# Side-chain substitutions in a nanobody designed against phosphoribosylpyrophosphate synthetase

The starting design is a nanobody (VHH) modelled against phosphoribosylpyrophosphate synthetase from Psychroflexus, possibly just one domain of the enzyme. All structures and binding effects described here are computed, and none is measured.

Target sequence: MDTQTLSQKIEELKQKGYLVNYSVKDNRIVNQDEKIELKIDDLIIDDFFRFEGMSNPSDTSILYAINTENGKKGTLVEGYGVNSSISKALAEKIK

Starting nanobody: QVQLVESGGGLVQAGGSLRLSCAASGNISSIYIMGWYRQTPGSQRELVATIQMRRGRPAGNTNYVDSVKGRFTISGDNAKNTVYLQMSSLKPEDTAVYYCNLFMLDPVLGRPVDYWGQGTQVTVSS

A model of the two together, with the target as the first chain:
């Protein structure tokens, strides 16, 4: 199968400069050591990608290629159907 | 809401070609994923091909299931929110209902959403 996995796409994006691993914690977008917080207003979504699980319908993941006003590019992964309080803000950024 | 209109299915002999079209309308985000899935009775719906659609930028990432690589080509027209599946060298095992799909982060619903077309029958006779 020529379809890339989530990990393969993350590595590809790192080679394109998306080096920061972002996550959502307590309704905030932070880097992996929680020293940098992204404000929603500063966030730019360059792309997103969908990854489906082969054997579990709830395994869909969404990978965001995130940019910022100050140029700190990174990735963010969220599950499809997870009720994220951030999801609406992300959707507004790409409308 | 988003509406999807498929066209282009039908009956064709093995070795033949068909071109499916799917036009999307409604409140569509600036980045979304369109594609085609297919289903036979008694089986799960199978991904066939997807393409990343982006307003004001060229279409992006494509994916294909292995069984159609080299035979099917997905393409998009961003200005019309339309995708095409060019199917060549058709085999009887390609017989299925083909469903157009649009996946986006819906700002009104505040979450990821899948939209589906009604399906179009493709029948490949031997």

Numbering runs sequentially along each chain and follows no antibody scheme. The nanobody covers a target strand spanning D46 to R50 and a nearby helix bearing A91 and I94. In CDR1, I31 and I33 rest against target F48, while S30 hydrogen-bonds to the backbone of target I94. CDR2 directs R54 and R57 toward target D47. From CDR3, F103, L105 and P112 together cover target F48, I62, Y64 and Y80, and D114 pairs with target R50.

Each round substitutes residues in the parent sequence, the best nanobody so far, and is judged against it.

## Round 1: Q52->K, P107->T

Predicted affinity decreases with Q52->K and P107->T. In CDR2, K52 keeps the glutamine's hydrogen bond to the target F48 backbone and adds a salt bridge to target D47. In CDR3, position 107 moves from target K95 to A91 and E92. However, binder S30 and R57 lose their hydrogen bonds to the target backbone, which may outweigh the new charge pair.

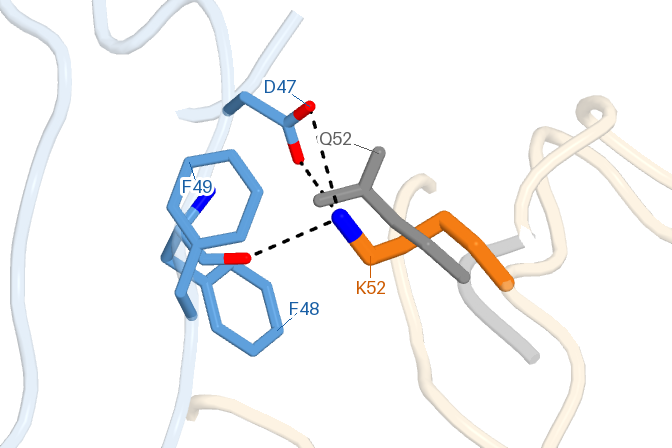
Q52->K beside target D47, F48 and F49, with the old side chain gray, the new one orange and target residues blue. Each close-up shows one of several predicted models, with close polar atoms joined by dashes; the text follows the consensus of the predictions, so the two can differ.

## Round 2: R57->Y, D106->G, P112->I

R57->Y, D106->G and P112->I make the nanobody far less likely to bind, by the model. No reliable pose emerges, so only the old contacts are informative. Binder R57 engages target D46 and D47, D106 grazes A91, and P112 lies against I62 and Y80. Removing a rigid proline while adding a flexible glycine could loosen CDR3.

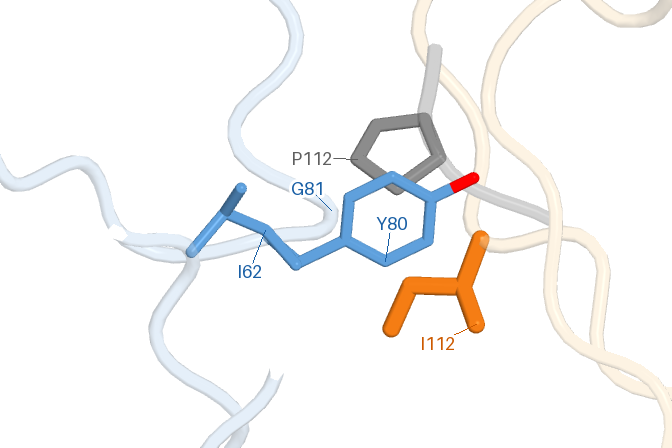
P112->I near target I62, Y80 and G81.

## Round 3: I31->M, P107->S

With I31->M and P107->S, predicted affinity increases, and both enter the parent sequence. M31 retains the isoleucine's contacts with target D47, F48 and I94 and also reaches I45 and D46, while binder S29 meets target K95. S107 shifts from target K95 to A91 and E92, as threonine does in round 1. The longer, unbranched methionine is a plausible source of the gain, although it is not tested alone.

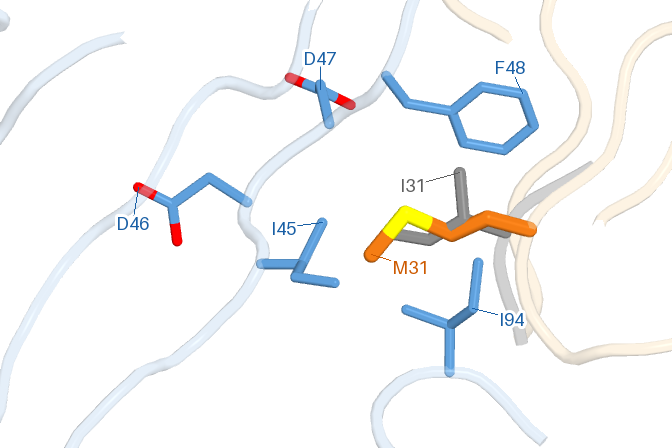
I31->M among target I45, D46, D47, F48 and I94.

## Round 4: Q52->Y, M104->A, L105->F, D114->Y

Combining Q52->Y, M104->A, L105->F and D114->Y increases predicted affinity, and the whole set is carried forward. Y52 lies against target F48 and F49, and its backbone partner changes from F48 to R50. F105 adds target F48 to the leucine's contacts with Y64, A91 and I94. Y114 trades a salt bridge to target R50 for packing against R50 and Y80 and a hydrogen bond to E52. Position 104 has no persistent contact either way.

Binder R57 also loses its salt bridge, so broader aromatic packing seems to compensate for lost charge pairs, though no single substitution can be credited.

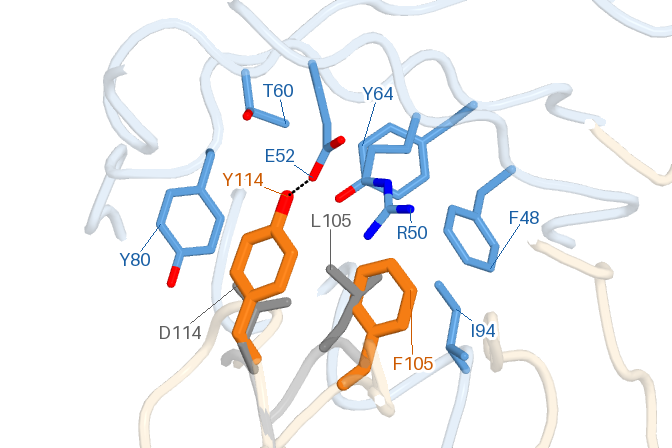
L105->F and D114->Y with target F48, R50, E52, T60, Y64, Y80 and I94.

## Round 5: S107->P, P112->R

S107->P and P112->R cause a large decrease in predicted affinity. S107, which in the current parent rests on target K95, becomes a proline that only brushes E92. R112 keeps the packing on target I62 and Y80, pairs with E78, and hydrogen-bonds to Y64 and nearby backbone. Binder Y37 loses its bond to target R50. These contacts explain the decline poorly; burying a charge or altering the shape of CDR3 may be costly.

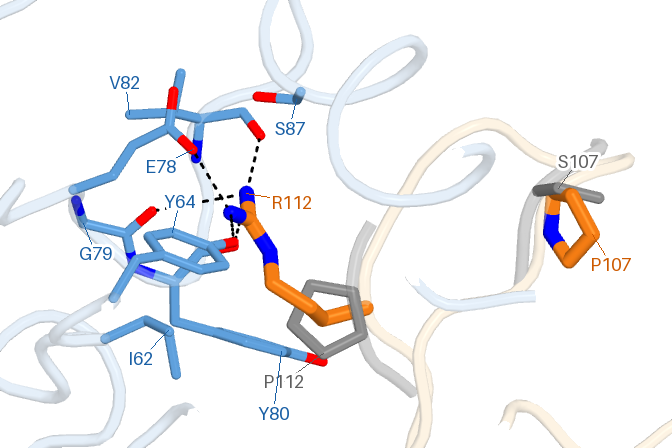
P112->R and S107->P with target I62, Y64, E78, G79, Y80, V82 and S87.

## Round 6: S30->R, Y114->R

The model rates a nanobody carrying S30->R and Y114->R as less likely to bind. R30 still bonds to the target backbone at I94 and K95 and extends to K93. R114 replaces the tyrosine's hydrogen bond to target E52 with a salt bridge, but puts a positive charge beside target R50, where the ring had packed. Repulsion there may offset the added polar contacts.

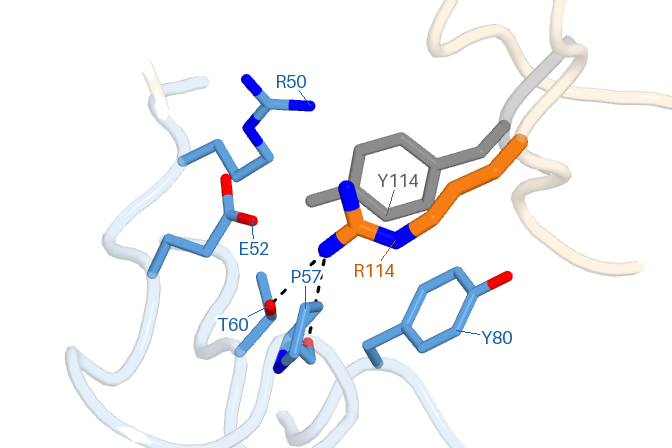
Y114->R near target R50, E52, P57, T60 and Y80.

## Round 7: M31->Y, F105->A

Predicted affinity falls sharply after M31->Y and F105->A, and the model cannot place the nanobody with confidence. Both parent side chains touch target F48 and I94. Alanine probably leaves this hydrophobic patch partly uncovered, while tyrosine may be too bulky for the methionine's site.

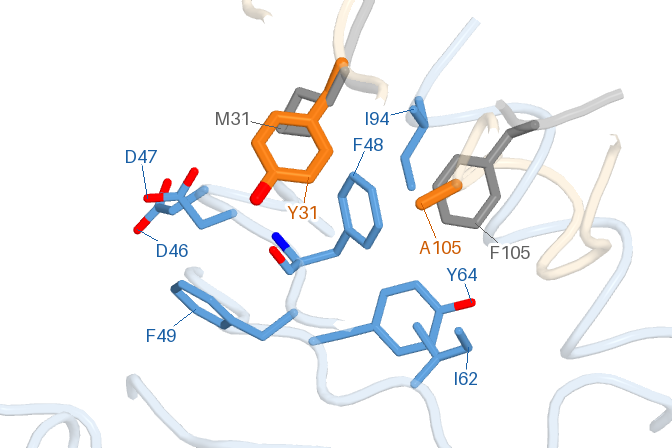
M31->Y and F105->A, superimposed on the parent's pose, with target D46, D47, F48, F49, I62, Y64 and I94.

## Round 8: T50->Y, Y52->Q, R55->A, S107->D

T50->Y, Y52->Q, R55->A and S107->D leave the nanobody much less likely to bind, by the model, with no dependable pose. Binder Y52 gives up the ring that covers target F48 and F49, and binder T50, which only skims target R50, becomes much larger. Binder R55 and S107 both lie by target K95 in the parent. Lost packing or crowding in CDR2 could be responsible.

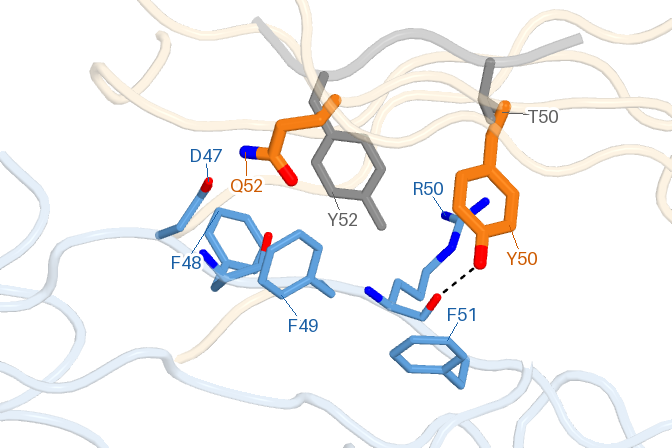
Y52->Q and T50->Y along target D47, F48, F49, R50 and F51.

## Round 9: S30->G, R55->Q, R57->Y, N101->S

A large decrease in predicted affinity follows S30->G, R55->Q, R57->Y and N101->S. The pose is again uncertain. In the parent, S30 bonds to the target backbone at I94 and K95 and R57 to that of D46, whereas R55 and N101 make only marginal contact. Glycine removes the serine hydroxyl and may loosen the CDR1 attachment.

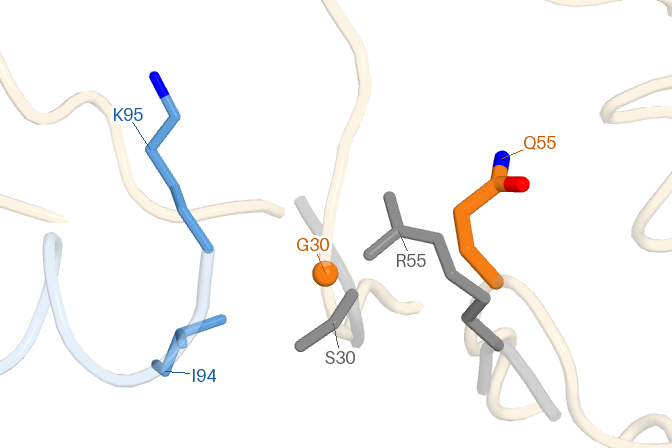
S30->G and R55->Q near target I94 and K95.

## Round 10: R54->S, L109->V, G110->T, R111->K

For R54->S, L109->V, G110->T and R111->K, predicted affinity drops steeply and no convincing complex forms. Serine cannot reproduce the salt bridge between binder R54 and target D47. Binder residues 109 to 111 only skirt the target around Y80, S87, K88 and A91, but a branched threonine in place of glycine could distort that stretch of CDR3.

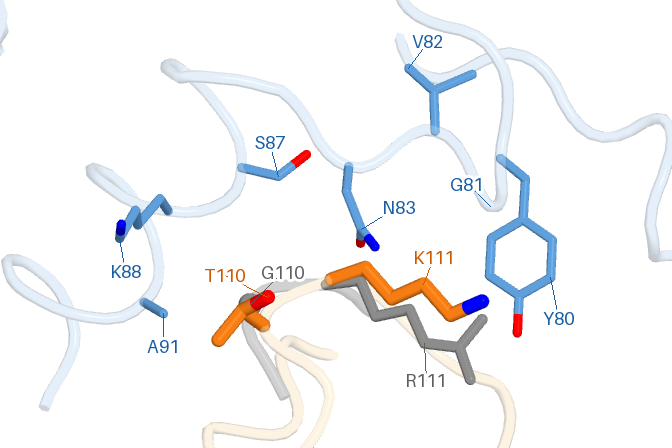
G110->T and R111->K beside target Y80, G81, V82, N83, S87, K88 and A91.

## Round 11: R57->W, V108->E, R111->G

R57->W, V108->E and R111->G make the nanobody more likely to bind, by the model, and this variant becomes the parent sequence. W57 and E108 have no lasting target contact, and G111, like the arginine, stays peripheral. Binder R54 takes over the bond from R57 to the target D46 backbone, and S107 gains contact with target A91. The benefit may be indirect, through loop shape or charge. Losing R57 is evidently tolerable here, so its loss alone may not explain rounds 2 and 9.

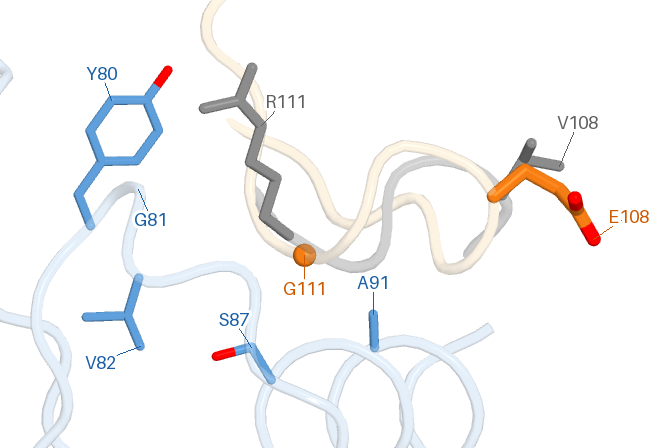
R111->G and V108->E near target Y80, G81, V82, S87 and A91.

## Round 12: M31->F, Y52->N, S107->L, Y114->D

Predicted affinity decreases greatly with M31->F, Y52->N, S107->L and Y114->D, and the binding pose is unresolved. The variant lacks the tyrosines that cover target F48, F49, R50 and Y80. It also places bulkier groups where M31 meets target I45 and S107 meets A91 and E92. Either kind of change could disrupt the fit.

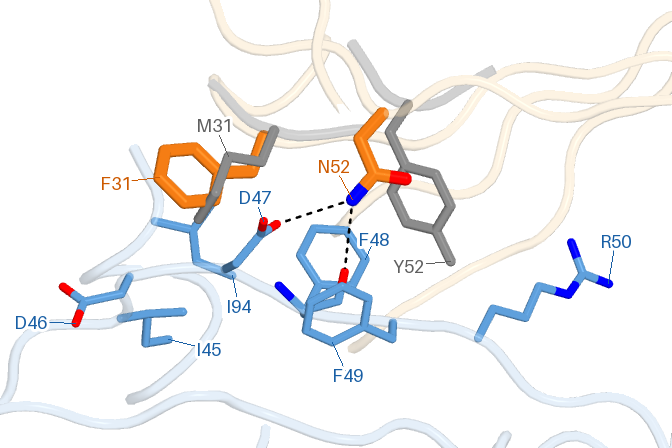
M31->F and Y52->N with target I45, D46, D47, F48, F49, R50 and I94.

## Round 13: F105->M, D106->N, Y114->F

Although chemically conservative, F105->M, D106->N and Y114->F produce a large fall in predicted affinity. M105 keeps the phenylalanine's partners and adds target I62, while position 106 still just grazes A91. F114 still packs against target R50 and Y80 but lacks the hydroxyl for bonding to E52 and T60. Binder S30 also releases target I94, and M31 leaves I45. The missing hydroxyl and altered CDR1 contacts are both plausible causes.

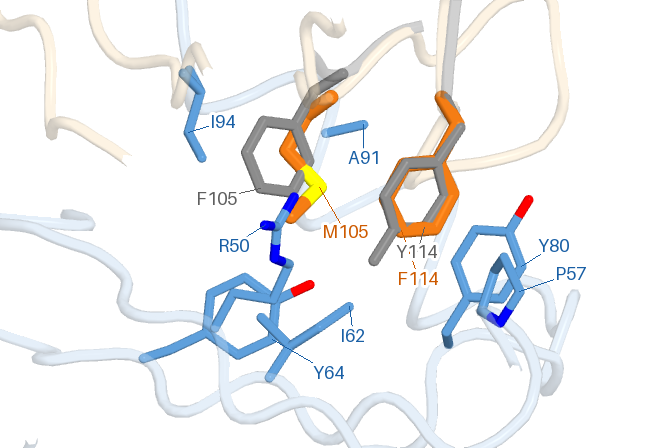
F105->M and Y114->F with target R50, P57, I62, Y64, Y80, A91 and I94.

## Round 14: F105->P, S107->P, G111->R

By the model, binding is far less likely after F105->P, S107->P and G111->R. P105 no longer reaches target Y64, P107 slides from A91 toward K95, and R111 makes only glancing contacts. Binder Y52 loses target F48, and S30 loses its main-chain pairing with target I94. The prolines may reshape CDR3 enough to disturb the neighbouring loops.

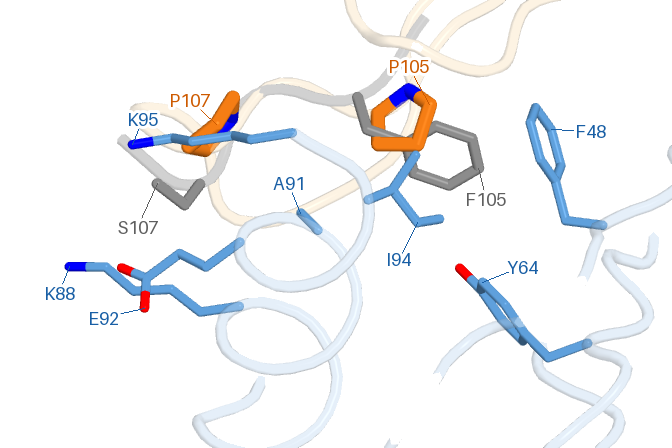
F105->P and S107->P with target F48, Y64, K88, A91, E92, I94 and K95.

## Round 15: S30->R, F105->N

S30->R together with F105->N decreases predicted affinity. R30 adds bonds to the target backbone at I45 and K93. N105 hydrogen-bonds to target Y64 and still touches A91 and I94, but both it and binder Y52 lose target F48. New polar bonds appear not to replace that aromatic packing, though R30, also present in round 6, may itself carry a cost.

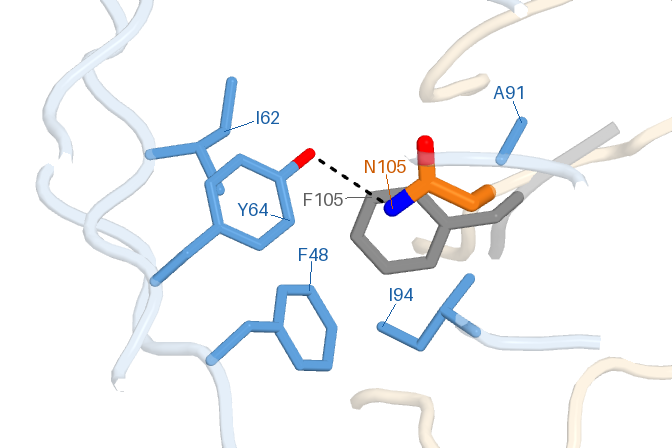
F105->N among target F48, I62, Y64, A91 and I94.

## Round 16: Y52->K, Y114->D

Y52->K and Y114->D lower predicted affinity substantially. K52 forms a salt bridge with target D47 instead of lying against F48 and F49. D114 pairs with target R50 and bonds to Y80, but forfeits the tyrosine's packing and its bonds to E52 and T60. Binder I33 and Y37 also lose target R50. As in round 4, the comparison suggests that rings suit these positions better than charge pairs.

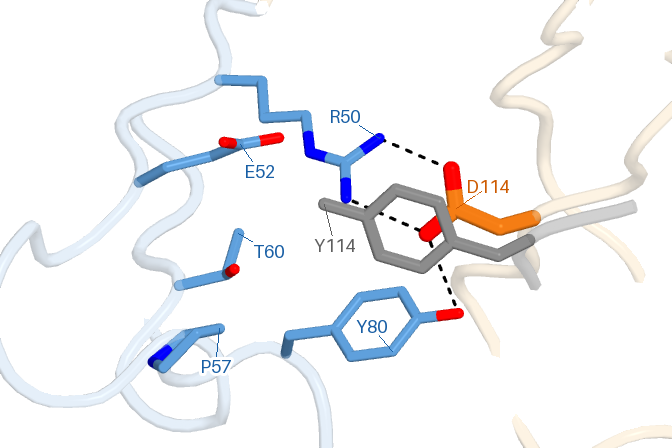
Y114->D near target R50, E52, P57, T60 and Y80.

## The final design and what the target favors

The best design is the one from round 11, with a confidently modelled interface and a far higher predicted affinity than the start. It carries I31->M, Q52->Y, R57->W, M104->A, L105->F, P107->S, V108->E, R111->G and D114->Y.

Final nanobody: QVQLVESGGGLVQAGGSLRLSCAASGNISSMYIMGWYRQTPGSQRELVATIYMRRGWPAGNTNYVDSVKGRFTISGDNAKNTVYLQMSSLKPEDTAVYYCNLFAFDSELGGPVYYWGQGTQVTVSS

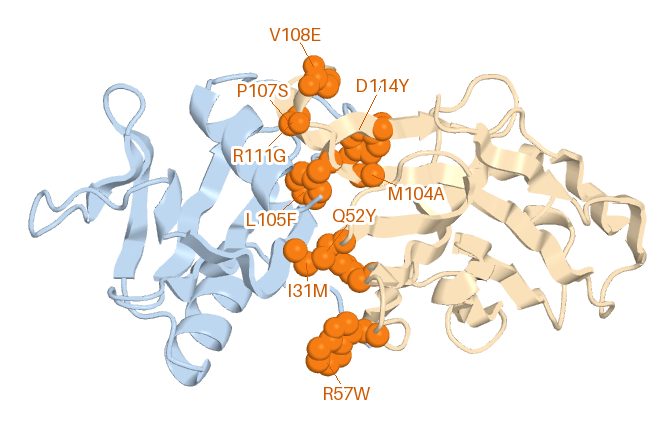
The whole final complex, with the target pale blue, the binder pale orange and side chains that differ from the start as orange spheres.

Because substitutions are always tested in groups, preferences at single positions remain inferences. The predictions favor hydrophobic coverage of target F48 and its surroundings, supplied by binder M31, I33, Y52, F103 and F105. Position 31 appears to suit a flexible nonpolar chain, and position 105 a phenylalanine spanning target F48, Y64, A91 and I94. Tyrosines at binder positions 52 and 114 combine packing with hydrogen bonds, the first to the target R50 backbone and the second to target E52 and T60.

Around this core, the predictions favor serine at binder position 30 against the target's C-terminal backbone, arginine at 54 near target D46, a small serine at 107, and proline at 112 against target Y80. They disfavor designs with aromatic bulk at 31, a small or polar residue at 105, arginine at 30 or 112, or charges in place of the tyrosines at 52 and 114. On this surface, added salt bridges do not make up for lost packing in the model.